# Designing a nanobody against a YgiT-type zinc finger

The target is a YgiT-type zinc finger from Caldicellulosiruptor.

Target sequence: MDCVLCKSQLIHGEVNHIVDTESQIVIIKNVPAMICHQCGEYYLDNETAIKIEKLVDELLKNKTEITIANYTEIAA

Starting nanobody, numbered sequentially along the chain: QVQLQESGGGLVEAGGSLRLSCLGSGLSPLLQILGWFRQAPGKEREFVASIRIYDTSTNYADSVKGRFTISRDNAKNTVYLQMSSLKPEDTAVYYCAGVEFFRWSVWGQGTQVTVSS

Computed backbone of the complex, before any changes:
């Protein structure tokens, strides 16, 4: 599977996924992703992307300025 | 059903500035990256810049680095391309595009940018 930006081969890894809104920042650690080591871009598969959206939506309800969570403990 | 619509193109003198906008609608959690491409007459479409949705991660083509800035309004689902120090070789149709399913799956119709000397 190739990077859409530079066409280098992607490798499996984990990333810190960051959602930065006007009032809140959510960081989800250890998110499975396909990573391009040439340009640094990463890509989530469909299942992971859907889980991340739901997790972030729930975390944003807490009105905390910064929230850090671990994907493997919550979304597995 | 993701739809992208560009605006802000036009005629500008060399050395000038222009800001392009890309309004997204029908967005889904599968859309992970928005970006800009350009195509000059007789040339292949080329990557210009990209931004990951909801964070600050950006990428630029070498030919525009330091002159163009991509940004996103998190509240409005709008991506901007701020172009400065424009050159005649920046003349092209600029396309907004989005990444789903590990590919550039959605494209706008394009907006013309013309830089006169």
């Amino acid at each position: 599977m190739d990077c859409v930006l530079c066409k280098s081969q992607l490798i499996h890894g984990e990333v810190n996924h960051i959602v930065d809104t006007e009032s809140q920042i959510v960081i989800i650690k250890n998110v499975p992703a396909m990573i391009c080591h040439q340009c640094g871009e990463y890509y989530l598969d469909n299942e992971t992307a859907i889980k991340i959206e739901k997790l972030v939506d729930e975390l944003l309800k807490n009105k905390t300025e910064i929230t850090i969570a671990n994907y493997t403990e919550i979304a597995a | 059903q993701v739809q992208l619509q560009e605006s802000g193109g036009g005629l500008v003198e060399a050395g000038g500035s222009l800001r392009l906008s890309c309004l997204g609608s029908g967005l889904s959690p599968l859309l992970q990256i928005l970006g800009w491409f350009r195509q000059a007459p007789g040339k292949e479409r080329e990557f210009v810049a990209s931004i990951r949705i909801y964070d600050t991660s950006t990428n630029y083509a070498d030919s525009v680095k330091g002159r163009f800035t991509i940004s996103r309004d998190n509240a409005k689902n709008t991506v901007y391309l701020q172009m400065s120090s424009l050159k005649p070789e920046d003349t092209a149709v600029y396309y907004c595009a989005g990444v789903e399913f590990f590919r550039w799956s959605v494209w706008g119709q394009g907006t013309q940018v013309t830089v006169s000397s």

Every structure and binding outcome described here is a computational prediction, not a measurement.

Trial 1. What does D55G do in the nanobody's CDR2 loop? Asp55 only grazes the target's Ile18 and Tyr42. Result: computed binding goes up, and this becomes the best design so far. Gly55 stays in light contact with Ile18. Elsewhere, the binder's Leu30 now rests against target Ile50, and its Ser57 hydrogen-bonds to target Glu41. The benefit may come from these small adjustments around the interface, since glycine adds little contact of its own.

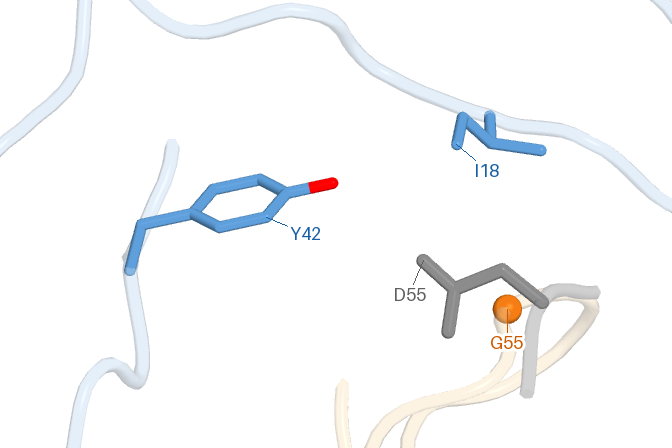
D55G beside target Ile18 and Tyr42, with the old side chain in gray, the new one in orange and target residues in blue. Each close-up shows one of several predicted models, with close polar atoms joined by dashes; the description keeps to bonds found in a majority of the models.

Trial 2. How does the design respond to Y54S/F101G? Tyr54 in CDR2 lies against target Val19 and forms a backbone-to-backbone hydrogen bond with Asp20, while Phe101 in CDR3 leans on the target's helical Asn46. Result: the pair is predicted to bind more tightly, and both mutations are carried forward. Ser54 keeps the old contacts and adds a hydrogen bond to the Ile18 backbone, while Gly101 only brushes the target. The binder's Gln32 gains contact with target Tyr43 and its Phe102 with Leu44, though its Val99 leaves Val4. Either the added bond or the reduced bulk could be responsible.

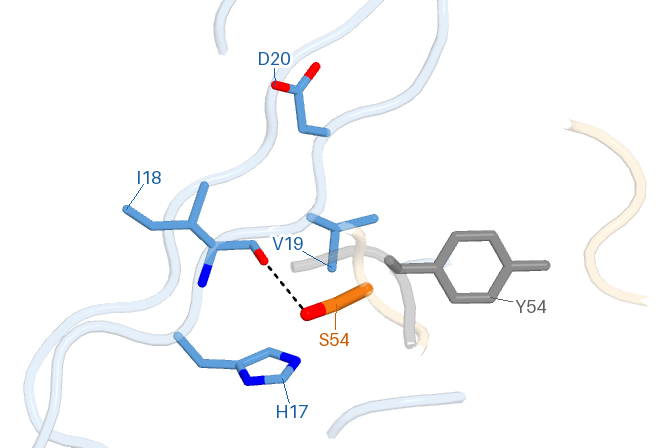
Y54S with the target's His17, Ile18, Val19 and Asp20.

Trial 3. What happens with Q32I/R52A? Gln32 in CDR1 touches target Tyr43 and Leu44 and hydrogen-bonds to the Leu44 backbone. Arg52 in CDR2 forms a salt bridge with target Glu41, lies along Tyr42 and hydrogen-bonds to its backbone. Result: computed binding drops sharply, and the pair is discarded. The nanobody has no reliably predicted position on the target. Neither new side chain can form hydrogen bonds, a plausible cause, although the blame cannot be divided between them.

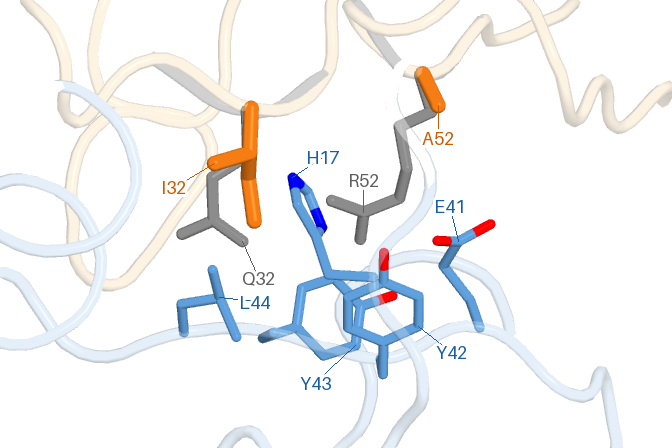
Q32I/R52A laid onto the earlier design's pose, near target His17, Glu41, Tyr42, Tyr43 and Leu44.

Trial 4. What is the effect of V99N in CDR3? Val99 sits against the target's Tyr43, an aromatic strand residue. Result: the mutation is predicted to be very damaging and is not kept. Asn99 makes only glancing contact with target Val4 and Tyr43. The binder also loses its contacts from Gln32 to Tyr43 and from Phe102 to Leu44, along with Ser57's bond to Glu41. A polar amide probably suits this hydrophobic patch poorly.

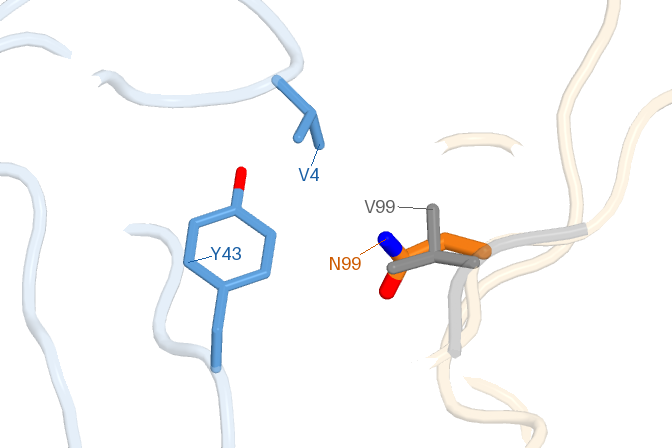
V99N next to target Val4 and Tyr43.

Trial 5. How does Q32F fare? The binder's Gln32 both nestles against target Tyr43 and Leu44 and hydrogen-bonds to the Leu44 backbone. Result: this variant is predicted to bind much more weakly, so glutamine stays. Phe32 still touches both residues, but the hydrogen bond is gone, and the binder's Phe102 loses contact with Leu44. Surface contact alone appears to be insufficient here, and the larger ring may also disturb the neighboring fit.

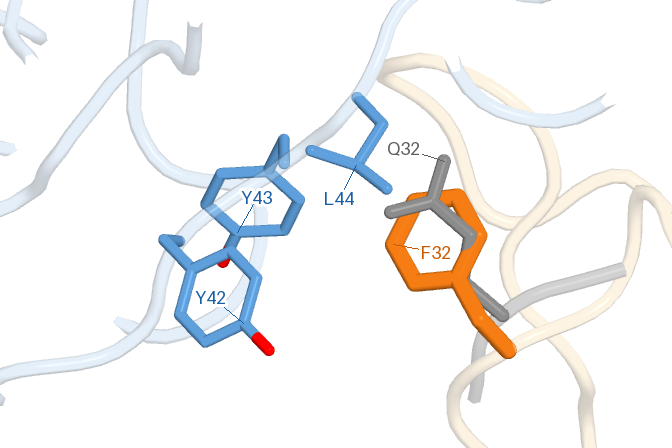
Q32F with target Tyr42, Tyr43 and Leu44.

Trial 6. What follows from I33P/G101N? Ile33 in CDR1 rests on the target's Glu41 and Tyr43, while Gly101 in CDR3 skims Tyr43, Leu44 and Asn46. Result: computed binding falls steeply, and neither mutation is retained. The prediction settles on no dependable arrangement of the complex. Proline lacks a backbone NH and could distort CDR1, while asparagine could crowd CDR3, but their separate effects are unknown.

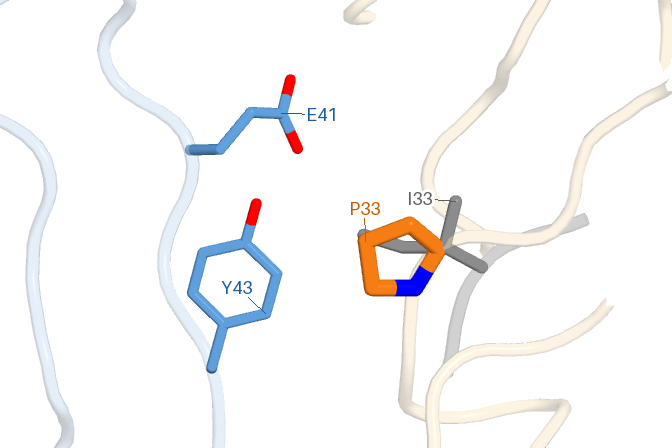
I33P beside target Glu41 and Tyr43.

Trial 7. What does S54Y/G101L change? The binder's Ser54 touches target Val19 and hydrogen-bonds to the backbones of Ile18 and Asp20, and its Gly101 has only faint contacts. Result: the combination is predicted to be highly damaging and is set aside. Tyr54 keeps the Val19 and Asp20 contacts but loses the bond to Ile18, while Leu101 meets target Asn46. The binder's Val99 regains Val4, but Leu30 parts from Ile50, Gln32 from Tyr43 and Phe102 from Leu44. This largely undoes the contact changes of trial 2, suggesting that bulk at one or both positions compromises the fit.

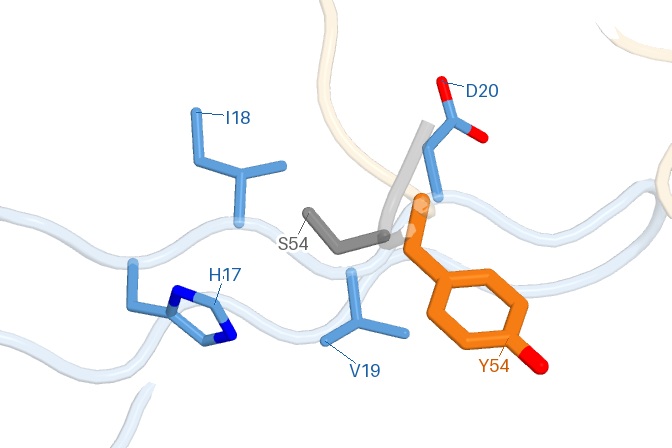
S54Y along the target's His17, Ile18, Val19 and Asp20.

Trial 8. What does G101W do by itself? With no side chain, the binder's Gly101 passes lightly by target Tyr43, Leu44 and Asn46. Result: computed binding goes down, and glycine remains. Trp101 presses against the target's loop residues Leu44 and Asp45, but the binder's Gln32 loses Tyr43. That contact is also missing with phenylalanine or leucine at 101, so a large side chain here may keep CDR1 from settling closely.

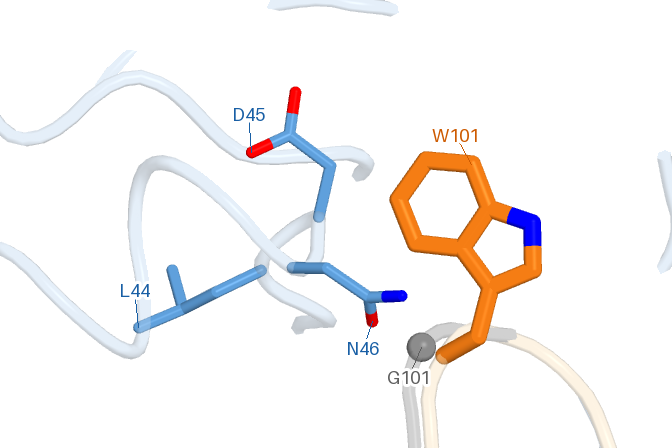
G101W near target Leu44, Asp45 and Asn46.

Trial 9. What comes of R52Q? The binder's Arg52 pairs its positive charge with target Glu41, and engages Tyr42 through both close contact and a hydrogen bond to the backbone. Result: the variant is predicted to bind far more weakly and is dropped. It cannot be placed on the target with confidence. Glutamine can donate hydrogen bonds, but it is shorter and neutral, which points to arginine's charge or reach as the missing feature.

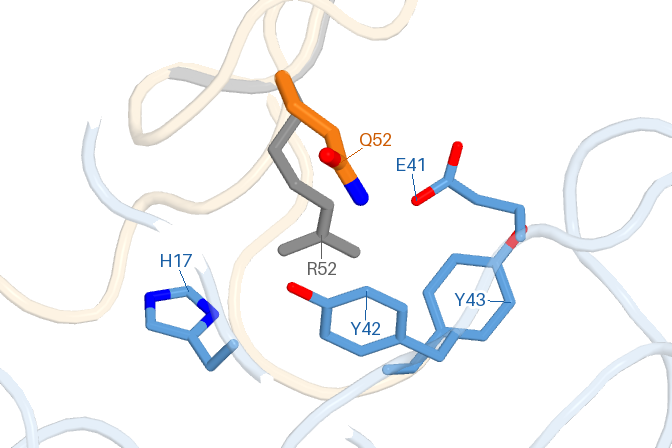
R52Q laid onto the earlier design's pose, with target His17, Glu41, Tyr42 and Tyr43.

Trial 10. How does the interface respond to R52G? This removes the CDR2 side chain that reaches the target's Glu41 and Tyr42. Result: there is a large fall in computed binding, and Arg52 stays. No trustworthy bound structure emerges. Glycine can replace neither the salt bridge nor the contact with Tyr42, and its flexibility may also loosen the loop.

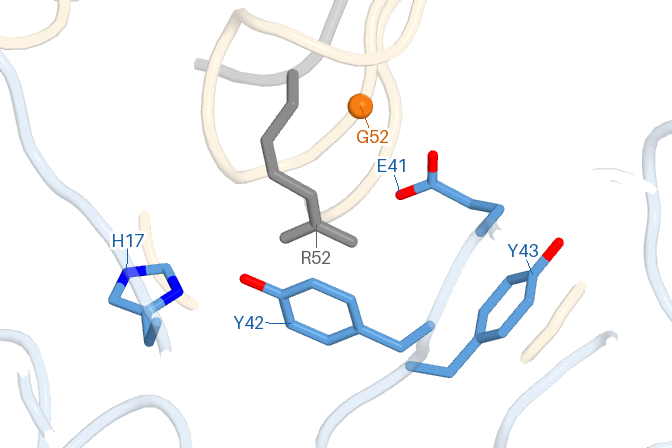
R52G with the target strand residues His17, Glu41, Tyr42 and Tyr43.

Trial 11. What is the effect of S54Q? The binder's Ser54 sits against target Val19, with hydrogen bonds to the Ile18 and Asp20 backbones. Result: the mutation is predicted to be tolerated, with about the same binding, and the best design so far keeps serine. Gln54 holds on to Val19 but gives up both bonds. The binder's neighboring Gly55 forms a backbone-to-backbone hydrogen bond with Ile18, which may compensate. CDR2 seems to have more than one way of gripping this strand.

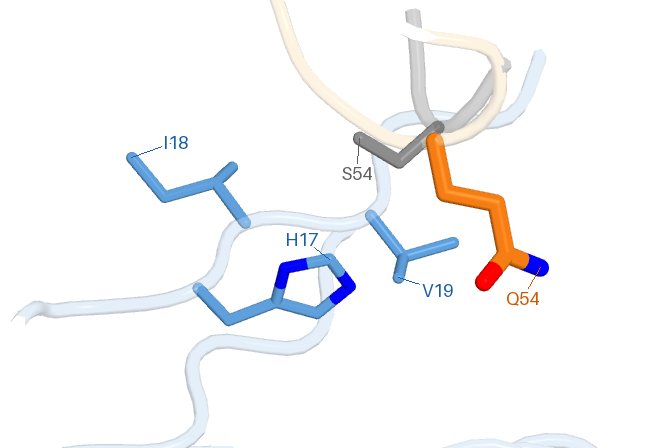
Position 54 in S54Q, beside target His17, Ile18 and Val19.

Trial 12. How does R52N fare? Asparagine takes the place of the binder arginine that salt-bridges to target Glu41 and hydrogen-bonds to the Tyr42 backbone. Result: the change is predicted to be severely damaging and is not adopted. The binding orientation is again unresolved. As with glutamine, a neutral amide apparently cannot stand in for a long, positively charged side chain.

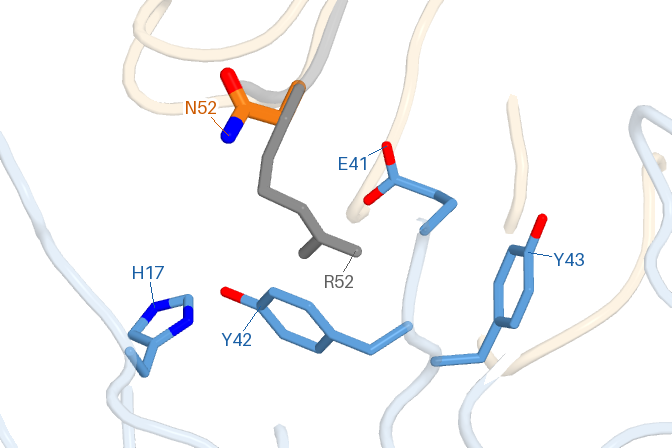
R52N laid onto the earlier design's pose, near target His17, Glu41, Tyr42 and Tyr43.

Trial 13. What happens with V99L? The binder's Val99 makes its contact with target Tyr43. Result: computed binding is essentially unchanged, so valine stays. Leu99 touches Tyr43 and also reaches target Val4, but the binder's Trp104 loses its hydrogen bond to the Val4 backbone. The gain and loss may cancel. Set beside the asparagine variant, this suggests that hydrophobic character matters more here than exact size.

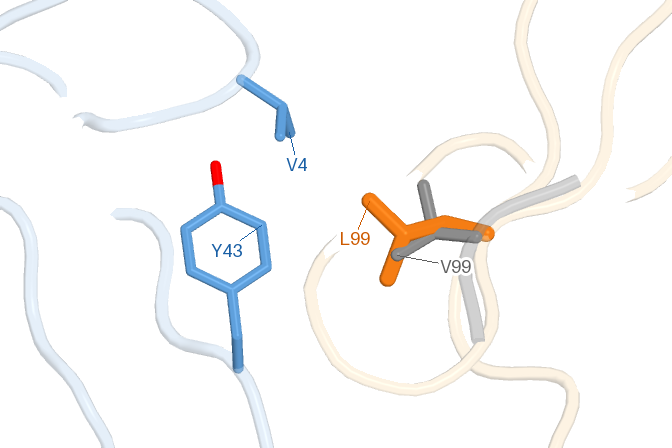
V99L with target Val4 and Tyr43.

Trial 14. What does G55D, the reverse of the first mutation, do now? In the best design so far, the binder's Gly55 has no consistent contact with the target. Result: the variant is predicted to bind more tightly and becomes the best design so far. Asp55 now rests against target Ile18, while the binder's Ser57 loses its hydrogen bond to Glu41. Aspartate only grazed Ile18 in the starting design, so Y54S/F101G may have changed how it sits. The contacts do not fully explain why opposite mutations are each favored in turn.

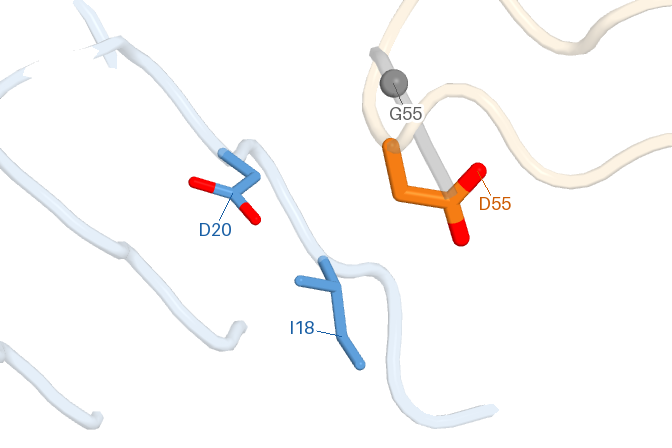
G55D beside target Ile18 and Asp20.

Trial 15. What does R52G do with Asp55 in place? The binder's Arg52 still makes its salt bridge to target Glu41 and its contacts with Tyr42. Result: computed binding again plunges, and the mutation is rejected. The complex has no convincing predicted arrangement. The dependence on arginine seems to hold with either residue at position 55.

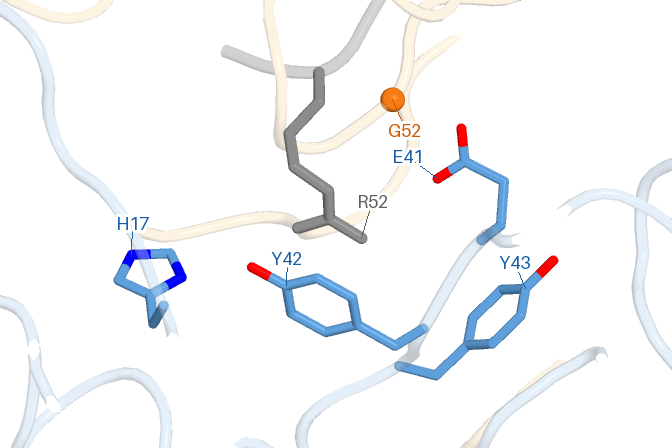
R52G in the Asp55 design, with target His17, Glu41, Tyr42 and Tyr43.

Trial 16. How does F102G affect the design? Phe102 in CDR3 lies among the target's Met1, Met34, Tyr43, Leu44 and Asp45. Result: this variant is predicted to bind more weakly, and phenylalanine is retained. Gly102 only skirts Met1, Val4, Tyr43 and Leu44. The binder's Ser50 picks up target Leu5 and its Val99 picks up Val4, but these additions probably cannot replace a ring covering a largely hydrophobic patch.

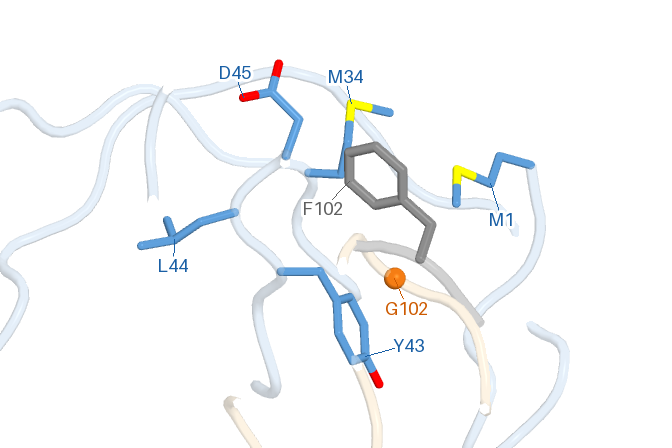
F102G among target Met1, Met34, Tyr43, Leu44 and Asp45.

The best design overall comes from trial 14. With position 55 back at aspartate, it differs from the start only by Y54S/F101G. It is predicted to bind much more tightly than the starting nanobody, with a confidently modelled interface.

Final sequence: QVQLQESGGGLVEAGGSLRLSCLGSGLSPLLQILGWFRQAPGKEREFVASIRISDTSTNYADSVKGRFTISRDNAKNTVYLQMSSLKPEDTAVYYCAGVEGFRWSVWGQGTQVTVSS

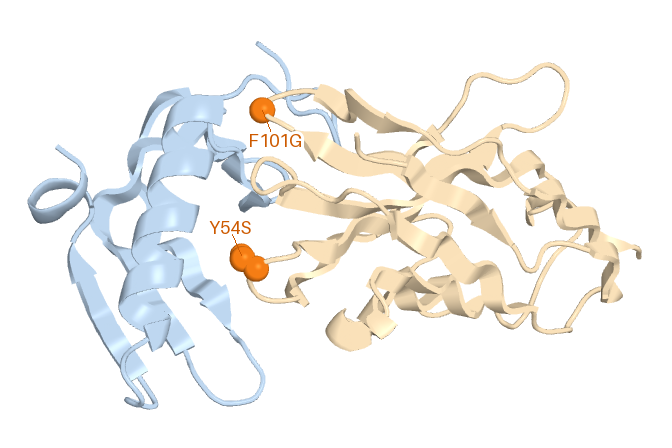
The final complex, with the target in pale blue, the binder in pale orange and side chains that differ from the start as orange spheres.

What does this target want from a binder? The predictions favor, above all, good partners for its stretch from Glu41 to Leu44. The binder's Arg52 supplies a long, positive side chain for Glu41 and the Tyr42 backbone, and Gln32 supplies a hydrogen bond to the Leu44 backbone. Around target Tyr43, they favor hydrophobic groups: valine or leucine at binder position 99 and an aromatic ring at 102, with glycine at 101 apparently leaving room for a close fit.

Along the target's Ile18 to Asp20 strand, the predictions accept serine or glutamine at binder position 54, and favor aspartate at 55 once Ser54 and Gly101 are present. The binder's Pro29, Leu30, Ile33, Phe47, Asn59 and Trp104 also contact the target, but none is varied alone, so their preferences remain open.

The predictions argue against shorter, neutral replacements for Arg52, phenylalanine at 32, a polar amide at 99, bulk at 101 and removal of the ring at 102.